Interviewer: What is the target, and where does the antibody sit?

Designer: It is a SpoIIAA-like protein from Hyphomicrobiales, and the site is a helical surface mixing hydrophobic and charged side chains. All structures and outcomes here are computed from models of the interface, not measured.

Interviewer: The target sequence is: MPLHIDIDHDQRLVRTTASGLIFLKDVLDYLDTVATRDVMAYAKLFDATRAEFSLSDDDMMVLGARVSAYAEMDPRGPIALIVASDTAEDLGRRYANLGGAARPLKIFRKIDDGWKWLQAEAKS

The starting antibody Fv is: VH: EVQLVESGGGLVQPGGSLRLSCAASGFTSRNGETHWVRQAPGKGLEWVAVIFPGFGIIAYADSVKGRFTISADTSKNTAYLQMNSLRAEDTAVYYCARPSAKILFYAGYWGQGTLVTVSS VL: DIQMTQSPSSLSASVGDRVTITCRASQDISKHLAWYQQKPGKAPKLLIYSASKLASGVPSRFSGSGSGTDFTLTISSLQPEDFATYYCQQNLGLSRTFGQGTKVEIK

The predicted pose of the binder on its target:
């Protein structure tokens, strides 16, 4: 169970904790869940500090295609991605570049910093 | 009322070229995701190529890479497949296919197909 | 590319039979799989998406199951209009490879 998704409708927040080894299929399942639950507009706090991502260049192209399709259909809430490694940070920056035009995405090393940023984005 | 219409098929000699068109109408999604899928006579379906026009993302099957080029004109809601260096094994009915707005990423709409015959 | 292997290649069945077709992926594709039906001279028709969800207008006698590498299409009570060729297709990557097809024929 590499991704645990907790949806808070009162705060309009999707809180996700990733653990272990994460593959393309897991990220796609996450995106499908967010879309199916109709929370694409919510703020997203994504804690990847306990995860290691196994995503190839081709996998990143798949993610880009999926993100571009979602961007055309639904609004995108801001994403705070919390990472613990340079490798995860590099992947997060690549992901942001694939779909960053539609919504803000920012990378943090501490969960509290990500949360503060999401609250500031909600007010703007 | 949603419709995909392929055109441009025909008879061509090995080494020749053809350009297929896939005209879309009645789609409410602006996604533009379009696939080409072919079927040789008496054979199964073979995926050929995809384009996601908004992001410029394109992929090809190994069997056509370097010879075929997929493109799109979003203002005309039309996708194209430029086929160069054609071979006998490219003989097939070519379908274009797109997802619906309700079921993303799965091809719910298909054209009627256009026949490409590569023969001396 | 992810390879998709269907079994059987063909089968003969009677109206009212329960029909099962299997599809095996060369790697874990989670639930990212579709089933298509194709009748001679016609374009394919989407039956099942996300391994188990029925596409619009598809009769409830069709069902899909499986996750990971092994998937099944079931027709609970075969009807005359169900004699066709069925294809699975992986939907994980940019390439969308098909299985080789399973022809369902009248016995």
């Amino acid at each position: 169970m590499p991704l645990h998704i907790d949806i808070d409708h009162d705060q309009r927040l999707v809180r996700t904790t990733a653990s272990g080894l994460i593959f393309l299929k897991d990220v796609l399942d996450y995106l499908d869940t967010v879309a199916t639950r109709d929370v694409m507009a919510y703020a997203k706090l994504f804690d990847a500090t306990r995860a290691e991502f196994s995503l190839s260049d081709d996998d990143m192209m798949v993610l880009g295609a999926r993100v571009s399709a979602y961007a055309e259909m639904d609004p995108r809430g801001p994403i705070a991605l919390i990472v613990a490694s340079d490798t995860a940070e590099d992947l997060g920056r690549r992901y942001a570049n694939l779909g960053g035009a539609a919504r803000p995405l920012k990378i943090f090393r501490k969960i509290d910093d990500g949360w503060k940023w999401l609250q500031a984005e909600a007010k703007s | 009322e949603v419709q995909l219409v392929e055109s441009g098929g025909g008879l061509v000699q090995p080494g020749g070229s053809l350009r297929l068109s896939c005209a879309a109408s009645g789609f409410t999604s602006r996604n533009g995701e379009t696939h080409w899928v072919r079927q040789a006579p008496g054979k199964g379906l073979e995926w050929v190529a995809v384009i996601f026009p908004g992001f410029g993302i394109i992929a090809y099957a190994d069997s056509v890479k370097g010879r075929f080029t997929i493109s799109a004109d979003t203002s005309k809601n039309t996708a194209y497949l430029q086929m160069n260096s054609l071979r006998a094994e490219d003989t097939a009915v070519y379908y274009c296919a797109r997802p619906s707005a309700k079921i993303l990423f799965y091809a719910g709409y298909w054209g009627q197909g256009t026949l490409v015959t590569v023969s001396s | 590319d992810i390879q998709m292997t269907q079994s059987p290649s063909s089968l003969s069945a009677s109206v009212g039979d329960r029909v099962t077709i299997t599809c095996r992926a060369s790697q874990d594709i989670s639930k990212h799989l579709a089933w298509y039906q194709q009748k001679p001279g016609k374009a394919p028709k989407l039956l099942i998406y996300s391994a188990s969800k029925l596409a619009s207008g598809v009769p409830s006698r069709f069902s899909g199951s499986g996750s990971g590498t092994d998937f099944t299409l079931t027709i609970s009570s075969l009807q005359p209009e169900d004699f066709a060729t069925y294809y699975c297709q992986q939907n994980l990557g940019l390439s969308r490879t098909f299985g080789q097809g399973t022809k369902v024929e009248i016995k």

Numbering runs sequentially along each chain; antibody residues carry VH or VL, and the rest are the target's. What happens with VH F55L, VH I58V and VL S30T?

Designer: That variant is predicted to be deleterious. VH Leu55 keeps Ser68 and trades Gly99 for Gly64 and Ala65, VH Val58 loses a faint touch on Met61, and VL Thr30 preserves serine's contacts. These small shifts identify no culprit.

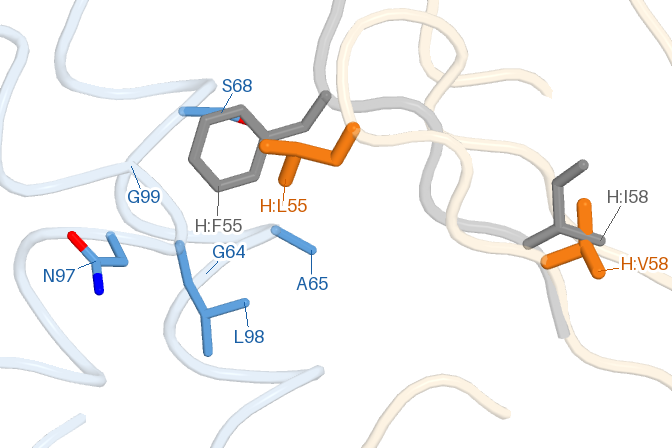
VH F55L and I58V near target Gly64, Ala65, Ser68 and Gly99, with old side chains gray, new ones orange and target residues blue. Throughout, dashed lines are the polar contacts of just the one model drawn; the text counts only contacts that most of the models share.

Interviewer: And VH F105Y with VL L92Y?

Designer: The pair is predicted to be neutral, so the starting design stays. VH Tyr105 hydrogen-bonds to Tyr70 instead of packing against it, and reaches Asp32. VL Tyr92 adds Leu28 and a bond to the Lys25 backbone. VH Leu104 loses Tyr70, perhaps offsetting the gains.

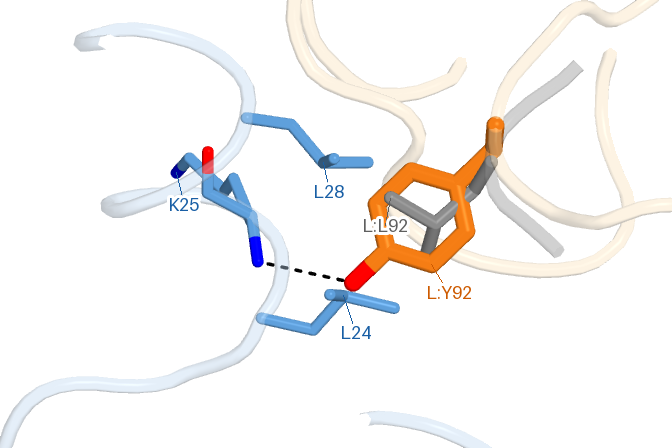
VL L92Y beside target Leu24, Lys25 and Leu28.

Interviewer: What about VH R30S with VH F55L?

Designer: This is predicted to be beneficial and becomes the best design so far. VH Arg30 only grazes Glu72, whereas serine hydrogen-bonds to it through backbone and side chain. VH Leu55 rests on Ala65 and Ser68. Since F55L also appears in a losing variant, the serine is the likelier contributor, though neither is isolated.

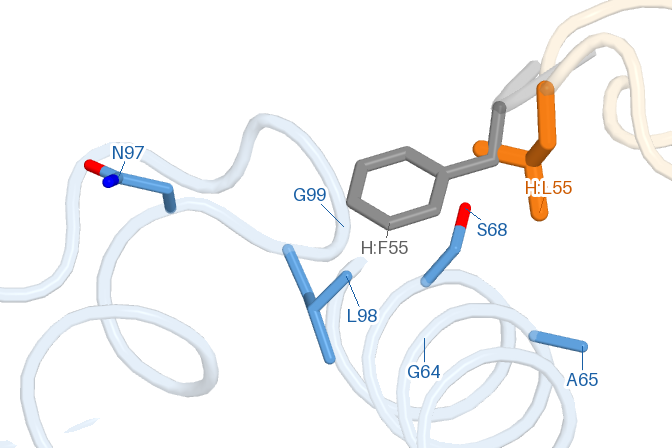
VH F55L near target Ala65, Ser68 and Gly99.

Interviewer: Building on that, VH S29H and VL G93Y?

Designer: They are predicted to be deleterious. VL Tyr93 reaches Leu24, which glycine does not, but VH His29 gives up serine's hydrogen bond to Glu72. That bond may matter, or the VL loop may need glycine's flexibility.

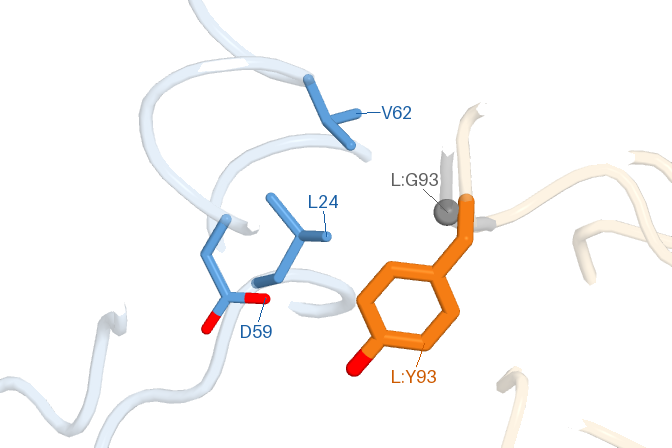
VL G93Y with target Leu24, Asp59 and Val62.

Interviewer: How about VH N31L, VL K31S and VL H32W?

Designer: The trio is predicted to be beneficial, and all three swaps carry forward. VL Trp32 keeps histidine's Leu28 packing and Asp29 hydrogen bond, and its larger ring also covers Asp32 and Arg66. Neither new residue at position 31 makes steady contact, and VH residues 29 to 31 lose their bonds to Glu72, so tryptophan is a plausible but unproven source of the gain.

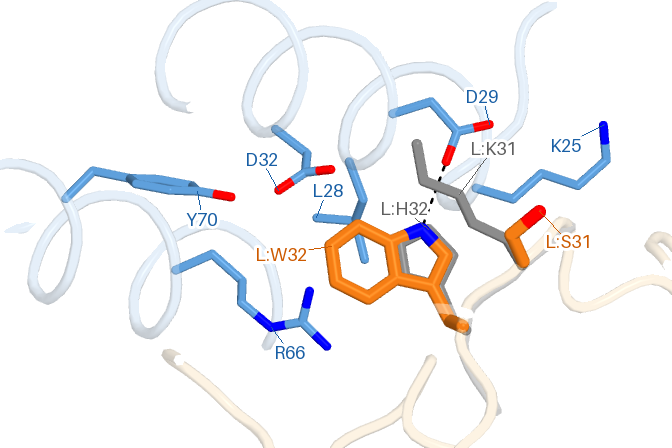
VL H32W and K31S near target Leu28, Asp29, Asp32 and Arg66.

Interviewer: What of VH F105L with VL L92R?

Designer: The prediction is strongly deleterious, with no reliable bound arrangement to inspect. Possibly leucine cannot replace the ring lying against Arg66, Ala69 and Tyr70, or arginine is unwelcome beside hydrophobic Leu24 and positive Lys25.

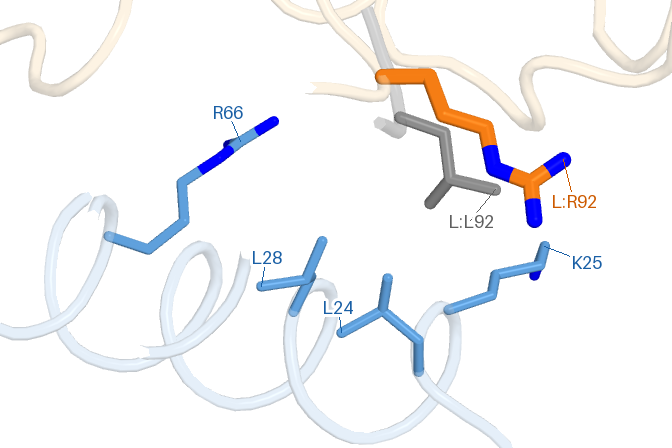
VL L92R with target Leu24, Lys25, Leu28 and Arg66.

Interviewer: And VL L92F with VL G93P?

Designer: These are predicted to be markedly deleterious. VL Phe92 trades Leu24 for Leu28, while VL Pro93 meets Val62 and bonds to Arg66 through its backbone. However, VH Phe105 loses Tyr70 and VL Leu94 loses Met61, suggesting that a stiffer loop disturbs neighbouring contacts.

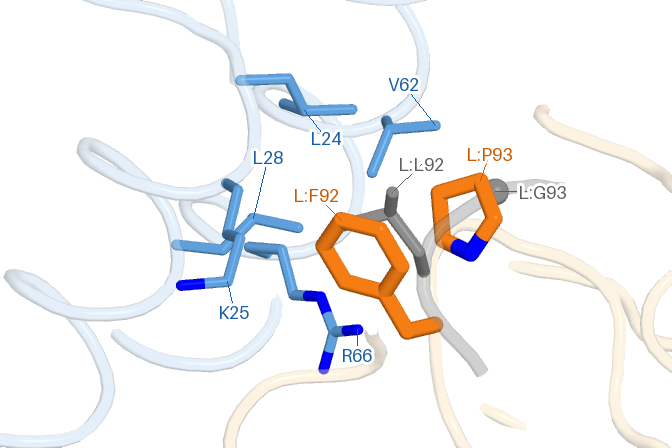
VL L92F and G93P near target Leu24, Lys25, Leu28, Val62 and Arg66.

Interviewer: What do VH F52Y and VH P53S do?

Designer: They are predicted to be beneficial and join the best design so far. VH Tyr52 sits on Ala65 just as phenylalanine does, and position 53 makes no steady contact either way. The effect may be indirect, because VH Ser29 and Ser30 regain their hydrogen bonds to Glu72.

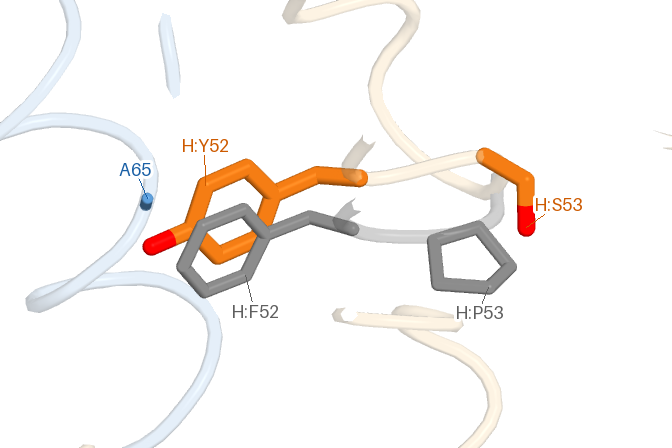
VH F52Y and P53S with target Ala65.

Interviewer: How do VL D28E and VL L94E fare?

Designer: A strongly deleterious effect is predicted. VL Glu28 still touches Lys25 but loses aspartate's salt bridge. VL Glu94 loses leucine's contact with Met61 and brings a negative charge near Asp58, where repulsion is likely.

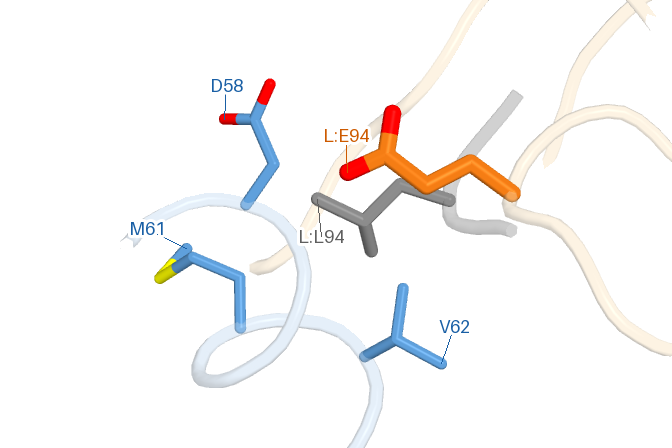
VL L94E beside target Asp58, Met61 and Val62.

Interviewer: And VH S29Y, VH Y52L and VL N91W?

Designer: Together they are predicted to be severely deleterious, and the docking is too uncertain to read. The replaced residues supply a hydrogen bond to Glu72, a ring against Ala65 and a backbone bond to Arg66. Disturbing any of these could be responsible.

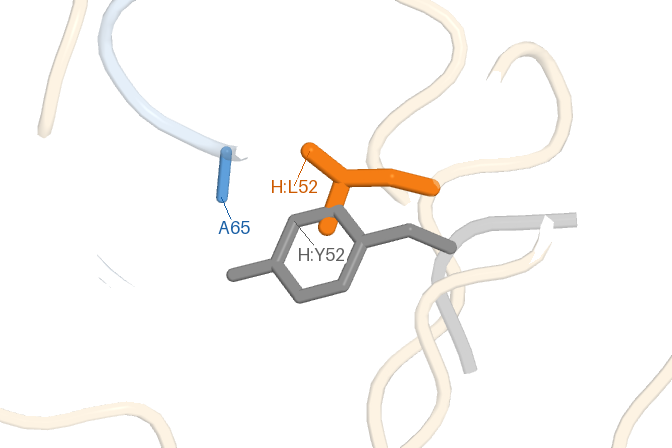
VH Y52L with target Ala65.

Interviewer: What about VH L104R with VL D28W?

Designer: That pairing is predicted to be highly deleterious. VH Arg104 retains leucine's contacts with Ala69 and Met73, but puts a charge on a nonpolar patch. VL Trp28 lies against Lys25 without the salt bridge. Both look like chemical mismatches.

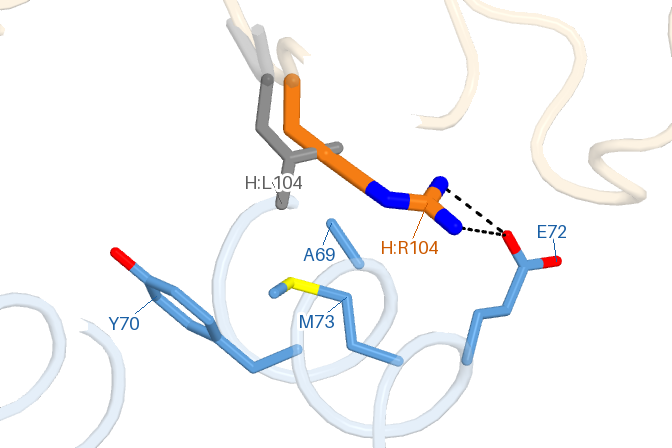
VH L104R near target Ala69, Tyr70, Glu72 and Met73.

Interviewer: And VH F105P with VL S30R?

Designer: This variant is predicted to be strongly deleterious. VL Arg30 replaces serine's hydrogen bond with salt bridges to Asp26 and Asp29, but VL Asp28 loses its own to Lys25. VH Pro105 keeps only Arg66, leaving Ala69 and Tyr70. The new charge pairs apparently cannot cover those losses.

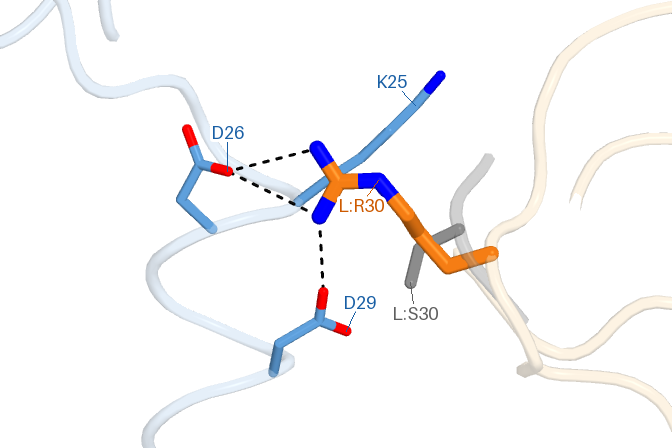
VL S30R beside target Lys25, Asp26 and Asp29.

Interviewer: How about VH S29I, VH L55P and VL L94F?

Designer: They are predicted to be sharply deleterious. VL Phe94 adds Ala65 to leucine's contacts, but VH Ile29 loses the Glu72 bond and VH Pro55 leaves Ala65. VH Leu31, by now resting on Ser68 and Ala69, loses both. The damage probably lies on the VH side.

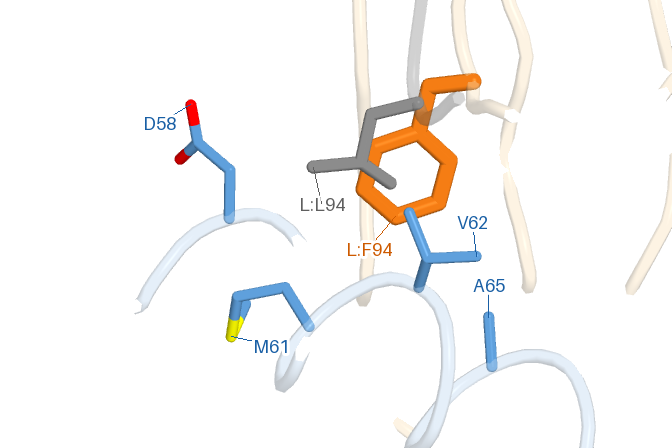
VL L94F with target Asp58, Met61, Val62 and Ala65.

Interviewer: What happens with VH L104T and VL S30A?

Designer: The predicted effect is heavily deleterious. The shorter VH Thr104 scarcely reaches Ala69 and Met73, and VL Ala30 stays against Lys25 but lacks the hydroxyl that bonds to Asp29. Either loss could matter.

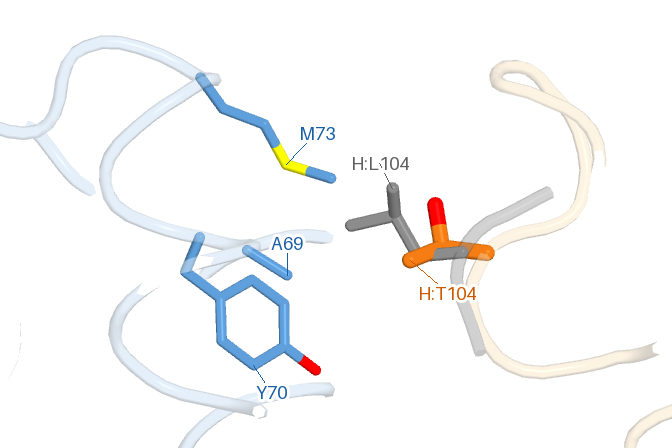
VH L104T near target Ala69, Tyr70 and Met73.

Interviewer: Which design is best overall?

Designer: The one carrying VH R30S, N31L, F52Y, P53S and F55L, plus VL K31S and H32W. It is predicted to be far better than the start, with a confidently modelled interface: VH: EVQLVESGGGLVQPGGSLRLSCAASGFTSSLGETHWVRQAPGKGLEWVAVIYSGLGIIAYADSVKGRFTISADTSKNTAYLQMNSLRAEDTAVYYCARPSAKILFYAGYWGQGTLVTVSS VL: DIQMTQSPSSLSASVGDRVTITCRASQDISSWLAWYQQKPGKAPKLLIYSASKLASGVPSRFSGSGSGTDFTLTISSLQPEDFATYYCQQNLGLSRTFGQGTKVEIK

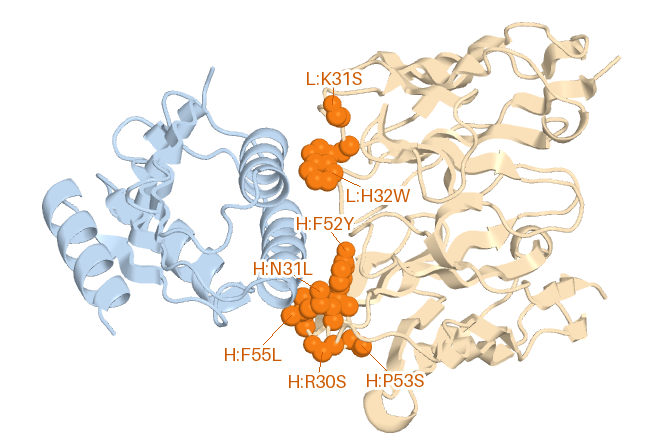
The final complex, with the target pale blue, the antibody pale orange and side chains that differ from the start as orange spheres.

Interviewer: So what does this target want from a binder?

Designer: The predictions favor hydrophobic cover for the helix from Met61 to Met73: rings at VH 52 and 105, and aliphatic side chains at VH 31, 55, 57 and 104 and VL 94. On the other helix, they favor VL Trp32 against Leu28 and Asp32, and leucine or tyrosine at VL 92 against Leu24 and Lys25. Short polar residues complete the interface, with VH Ser29 and Ser30 bonding to Glu72, VL Ser30 to Asp29, VL Asp28 to Lys25, and the VL Asn91 backbone to Arg66.

Because the swaps come in groups, the warnings are inferences. The predictions argue against charges on the nonpolar patches, smaller side chains at VH 104 or 105, new prolines in the contacting loops, and losing the salt bridge to Lys25.